Student: Which surface does the binder cover on this target, a DNA primase from Oscillospiraceae, possibly just one domain of it?

Target sequence: MYRHYPEELIEEIRISNDILSVVGEYVKLERKGKNYFGLCPFHSEKTPSFSVDPSKQLYYCFGCGKGGSVIQFVMDAENLDYIEAIKLLAERARIQLPEGSSEEERNIARKSRSF

Starting nanobody: EVQLQESGGGLVQAGGSLRLSCAASGRTSLILAVGWFRQAPGKEREFVAEINFYSGRTYYADSVKGRFTISRDNAKNTVYLQMNSLKPEDTAVYYCAAKSIDYPGYDYWGQGTQVTVSS

Computed backbone of the complex, before any changes:
């Protein structure tokens, strides 16, 4: 299922893409205390329930329950799978990914490990 | 990488209670949510409960609502499943699993703990 990049590389990609900067391209965010709030881009609502915590670099929608890091946000916002989202964020942050992102050598190991 | 270890399973009479624990170790700052799943012999694994670490919100399967409570000890990286009013149908291996900030879905799994409810 997933292309295995090293965990440290995934972490570098995540931290190099500030969640306020990325989310702000899709959602009008307003600061309220230490967090930012806006209308959720993933479900219809009139009262802001979409929260972004810049110190934790996480989002959560109290209306629909979607949440995560910038990686999950991009997956949902652009309708991308995990590898596509990582590639997009790596490009945005100008981080080179190692060659060998073909799907055959990595997908089987991931699935068999869990079940 | 995150490691999860369940404990607290055992044999209990119908109507009784058990509390399961899921201790997380490793890079626990990566955890967004922890859930409990169960698998009875010959059946598919099913969702039981989840707690989100950011919001504190909890979610339950209909079959356990009102009987089971998921909670978190903020200080110990441990998630609990309090199981009350146990029924023979609750007999299963119970797994804890974690969602991380770096991967979609439940990507880290414990080894499981057996719960057996006798009539």

Tutor: It spans two neighbouring patches. The binder's CDR2 loop lies on strands around target L58 and Y60, while CDR1 and CDR3 reach helices bearing target E7, R14 and Y82. Numbering is sequential along each chain, not by an antibody scheme. Every structure and binding effect here is computed, not measured.

Student: With the starting design as the current lead, do the replacements N52V, S55K and Y103K reduce binding?

Tutor: Yes, predicted binding falls sharply. In the lead, binder N52 and S55 touch target Y60, and Y103 rests on target Y82. The candidate has no reliable pose, so its new contacts are unknown.

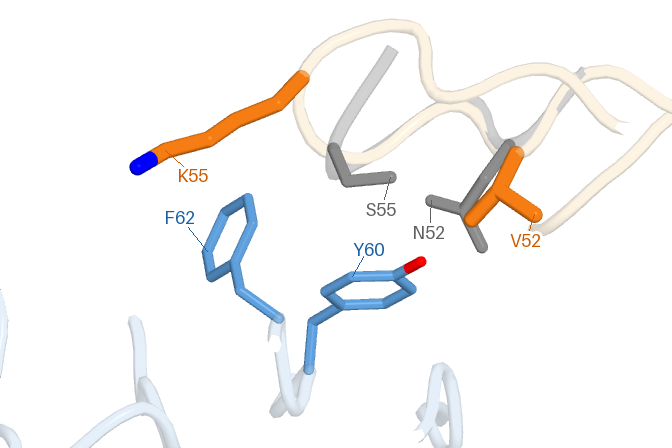
S55K and N52V overlaid on the lead's pose near target Y60 and F62, with old side chains gray, new ones orange and target residues blue. Each close-up shows one of several predicted models, with close polar atoms joined by dashes; the text follows the consensus of the predictions, so the two can differ.

Student: Might Y54F, P104G and D107S be expected to bind more poorly?

Tutor: Yes, much poorer binding is expected, with no dependable pose. Phenylalanine lacks the hydroxyl that can bond to target S51, and glycine lacks the proline ring that meets target M75 and Y82. Neither loss is isolated.

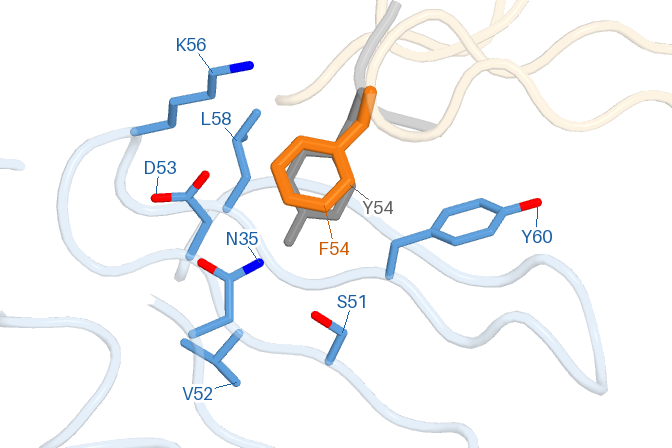
Y54F near target S51, D53 and L58.

Student: Should a candidate with R27N, Y103F and P104L bind worse than the current lead?

Tutor: Yes, far worse, as modelled. Its placement is uncertain, but asparagine cannot reproduce the salt bridges from CDR1's R27 to target E7 and E11, and both CDR3 residues facing target Y82 change.

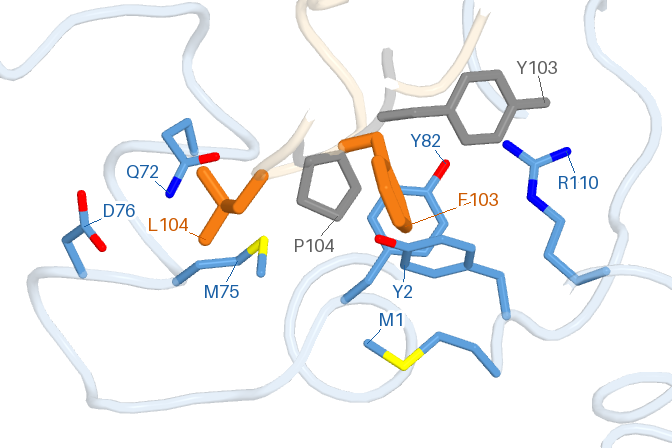
P104L and Y103F overlaid on the lead's pose near target M75 and Y82.

Student: How do Y59Q, Y103W and P104M look for binding?

Tutor: Very poor in the prediction, with no settled pose. Binder Y59 normally hydrogen-bonds to target Y60. Larger residues at 103 and 104 might fit badly against target Y82, though that is a guess.

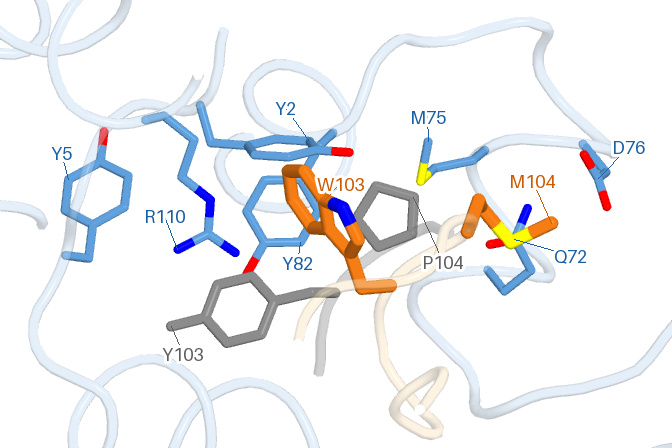
P104M and Y103W overlaid on the lead's pose near target M75 and Y82.

Student: Do R57N, Y103S and D107F reduce binding?

Tutor: Yes, predicted binding drops. Binder R57 lies against target Y60 and F62 and bonds to the F62 backbone, whereas asparagine only grazes Y60. The small S103 scarcely reaches target Y82. F107 finds target Y2, apparently without compensating.

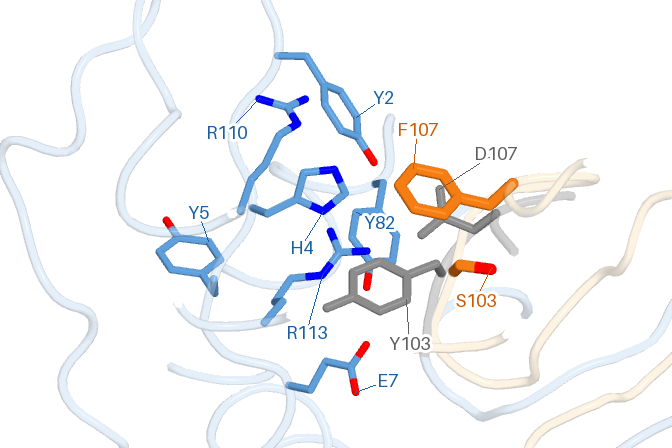
Y103S and D107F near target Y2 and Y82.

Student: Might L32I, D102N and P104L bind more poorly?

Tutor: Yes, far poorer binding is expected, and no trustworthy pose emerges. Binder L32 normally sits against target G68, and D102 pairs with target R14. Neutral asparagine cannot form that salt bridge, but P104 changes too.

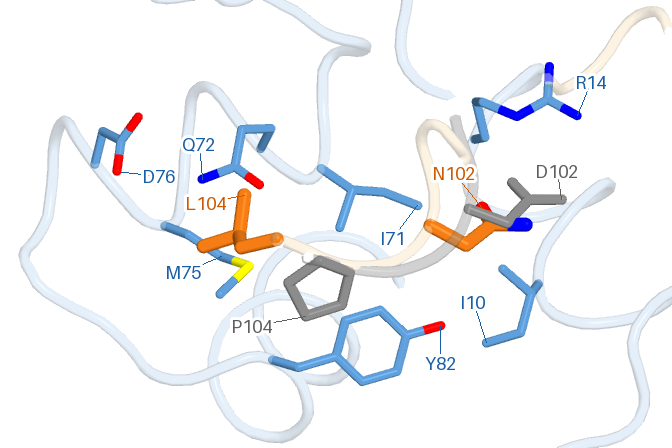
P104L and D102N overlaid on the lead's pose near target R14 and Y82.

Student: Should Y54F, S55G and D107S bind worse than the current lead?

Tutor: Yes, far worse by prediction, with the pose unresolved. The two CDR2 replacements remove hydroxyls where the lead hydrogen-bonds to target S51 and Y60, though D107S could also contribute.

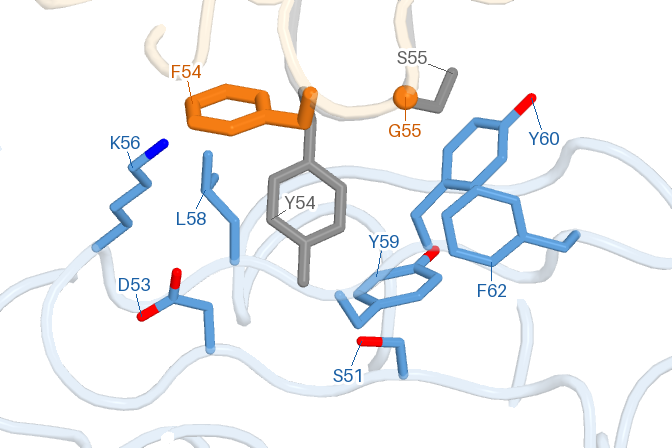
Y54F and S55G overlaid on the lead's pose near target S51 and Y60.

Student: How do Y54W, S55P and R57S look?

Tutor: Promising: predicted binding improves. W54 gives up the hydrogen bond to target S51 but still covers target D53, K56, L58, Y59 and Y60. P55 sits against target Y60 and F62, and S57 now supplies a hydrogen bond to Y60. A broader ring and a stiffer loop may suit this aromatic patch. All three carry forward into the current lead.

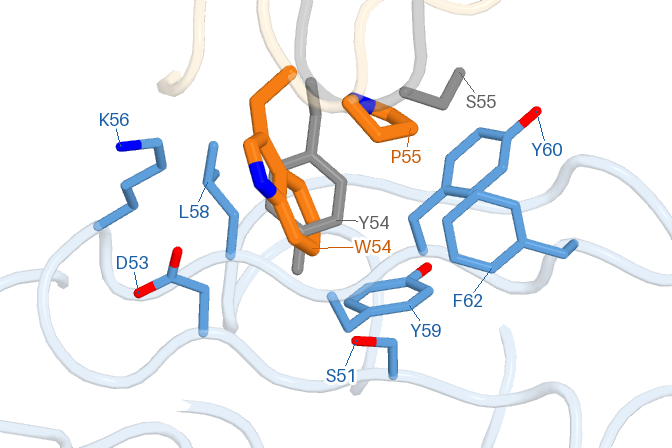
Y54W and S55P near target L58, Y60 and F62.

Student: Do L32F, W54Y and P55A reduce binding?

Tutor: No, predicted binding holds. F32 adds contact with target G67, Y54 loses target Y59, and A55 keeps proline's partners. Gains and losses may cancel, and the lead stays.

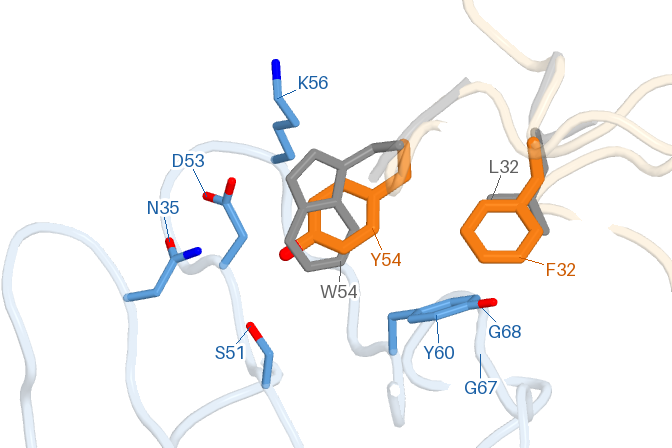
W54Y and L32F near target Y60, G67 and G68.

Student: Might W54F, S57R and D107S bind more poorly?

Tutor: Yes, much poorer binding is expected, without a credible pose. The ring at 54 shrinks, and the serine that bonds to target Y60 goes. In this lead, binder D107 also forms a salt bridge with target R3, which serine cannot.

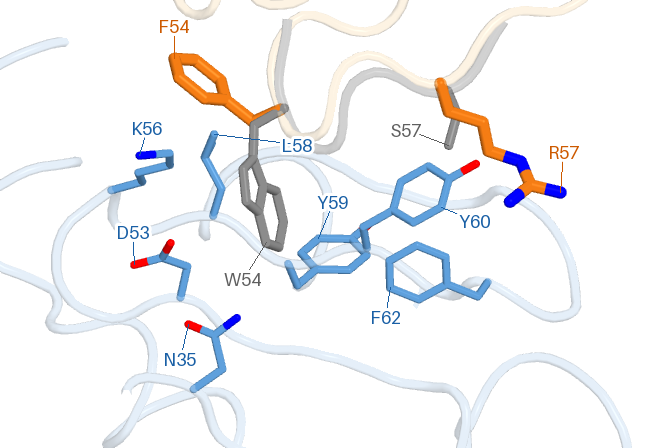
W54F and S57R overlaid on the lead's pose near target L58, Y60 and F62.

Student: Should W54Y, P55S and Y103F bind worse than the current lead?

Tutor: Yes, worse in the model. Y54 regains the bond to target S51 but leaves target K56, and S55 keeps proline's partners. F103 retains target Y82 but loses target R3. Since W54Y was tolerated earlier, suspicion leans toward the other two.

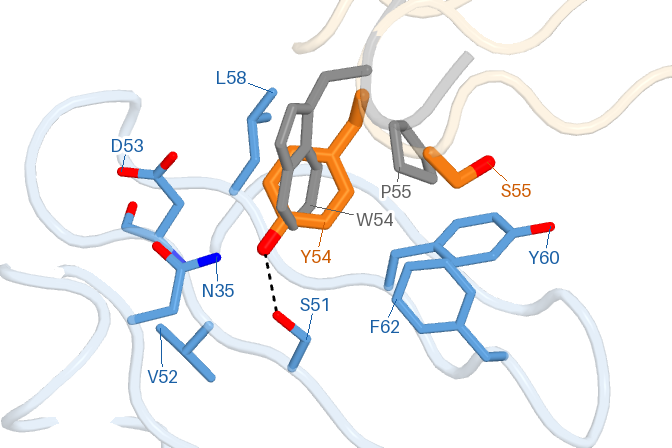
W54Y and P55S near target S51, Y60 and F62.

Student: How do L30F, D102E and Y108G look?

Tutor: Unremarkable, with predicted binding about unchanged. E102 preserves the salt bridge to target R14 but approaches the like-charged target E11. F30 gains contact with that E11, while G108 loses tyrosine's hold on target R3. None is kept.

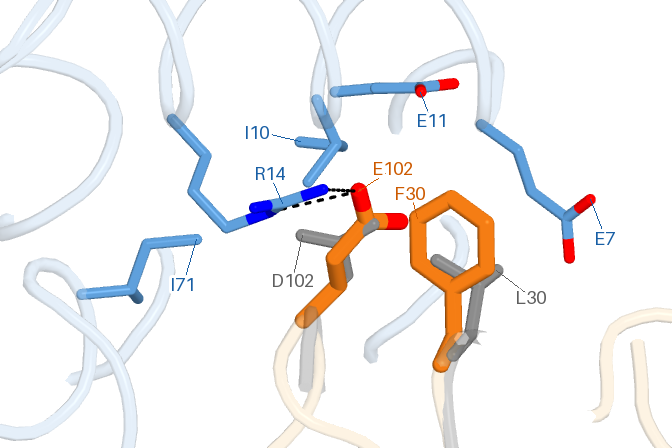
D102E and L30F near target E11 and R14.

Student: Do L30R and P55N reduce binding?

Tutor: Yes, predicted binding falls steeply, leaving no clear pose. Binder L30 only brushes target R14, so arginine there might be repelled. Alternatively, asparagine may suit target Y60 and F62 less well than proline does.

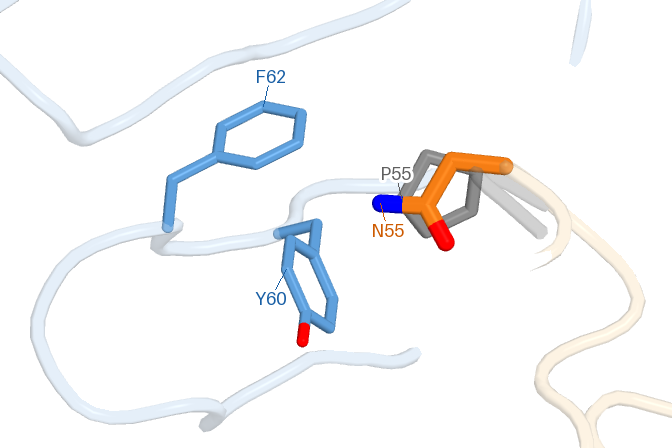
P55N overlaid on the lead's pose near target Y60 and F62.

Student: Might N52Y, W54F and D107S bind more poorly?

Tutor: Yes, far poorer binding is expected. Y52 meets target Y60 more fully, but F54 loses target Y59, and S107 trades the salt bridge with target R3 for contact with target M1. F54 and S107 have always appeared together, so their effects cannot be separated.

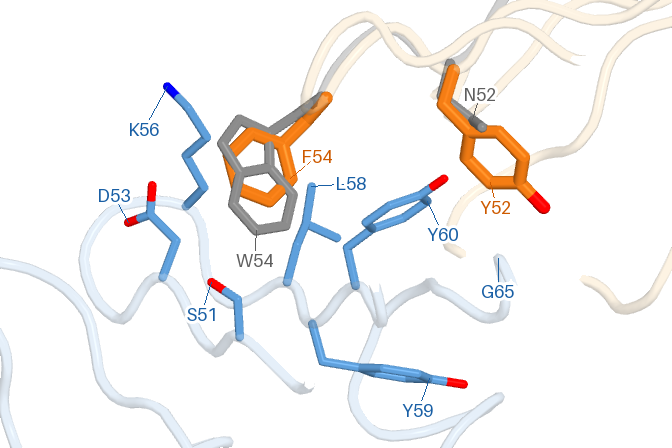
W54F and N52Y near target L58, Y59 and Y60.

Student: Should Y59L, D107E and Y108I bind worse than the current lead?

Tutor: No, about the same by prediction, so the lead stays. L59 drops the hydrogen bond to target Y60, E107 shifts from target R3 to Y2, and I108 lets go of R3. Those old contacts seem dispensable here.

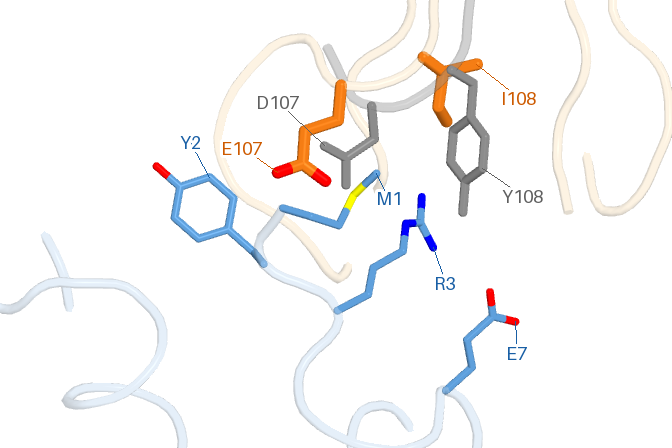
D107E and Y108I near target Y2 and R3.

Student: How do N52Y, F53L and G105E look?

Tutor: Promising: modelled binding improves, and this becomes the current lead. Y52 rests against target Y60, which asparagine hardly reached, and W54 extends to target S51, although R27 loses its salt bridge to target E7. Positions 53 and 105 make no lasting contact before or after. Added aromatic packing plausibly helps, but N52Y also appeared in a much poorer candidate.

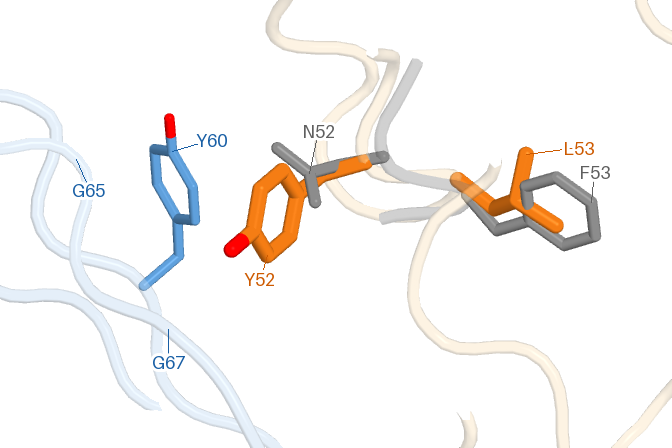
N52Y and F53L near target Y60, G65 and G67.

Student: Do Y59F, I101L and Y103T reduce binding?

Tutor: Yes, predicted binding drops greatly. F59 exchanges the bond to target Y60 for contact with target G65. L101 loses target L58, and T103 loses target Y82. CDR3 may need its original shapes to cover both patches.

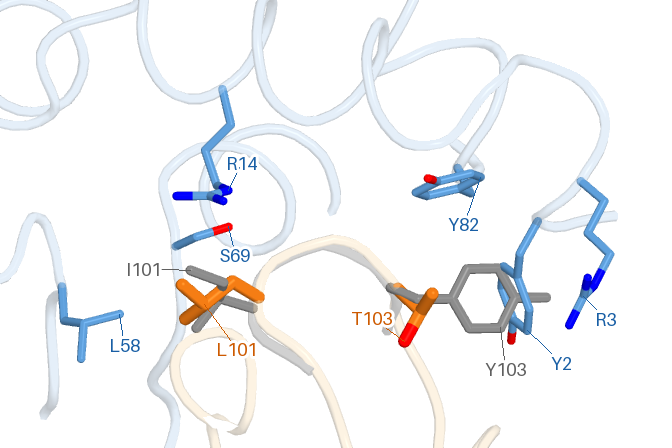
I101L and Y103T near target R14, L58 and Y82.

Student: Might Y59L and S100D bind more poorly?

Tutor: No; the prediction is better binding, and both are kept. L59 gives up the bond to target Y60, and position 100 goes from skimming target R3 to skimming Q72, which explains little. Nearby, binder I101 gains a backbone-to-backbone hydrogen bond with target S69. D102 also bonds to S69, while losing contact with target I10 and Y82. CDR3 may be settling into a better position.

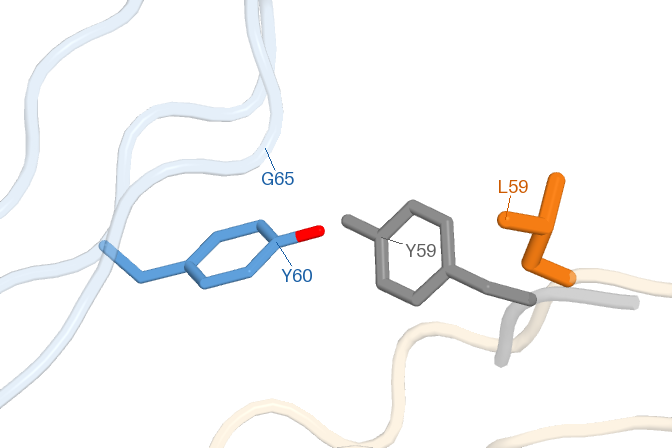
Y59L near target Y60 and G65.

Student: Which design comes out best overall?

Tutor: That last candidate, carrying N52Y, F53L, Y54W, S55P, R57S, Y59L, S100D and G105E. It is predicted to bind far better than the start, with a confidently modelled interface.

Final sequence: EVQLQESGGGLVQAGGSLRLSCAASGRTSLILAVGWFRQAPGKEREFVAEIYLWPGSTLYADSVKGRFTISRDNAKNTVYLQMNSLKPEDTAVYYCAAKDIDYPEYDYWGQGTQVTVSS

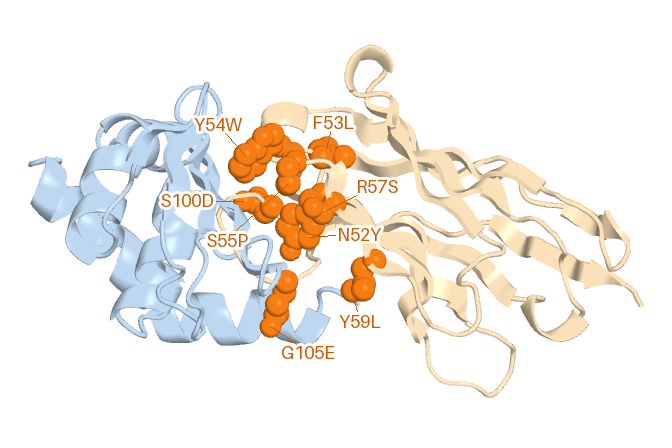
The final complex, with the target pale blue, the binder pale orange and side chains that differ from the start as orange spheres.

Student: What does this target want from a binder?

Tutor: On the strands, the predictions favor a broad tryptophan at binder 54 over target L58 and Y60, tyrosine at 52, a compact proline at 55 against target Y60 and F62, and serine at 57. In CDR3, they favor isoleucine at 101 with its backbone bonded to target S69, an acid at 102 facing target R14, and Y103 and P104 beside target Y82, M75 and Q72. Binder 59 and 108 appear more forgiving.

They disfavor replacing Y103 or P104, combining F54 with S107, and putting lysine, asparagine or glycine at 55. Since every candidate carries several replacements, these preferences are inferences from combinations.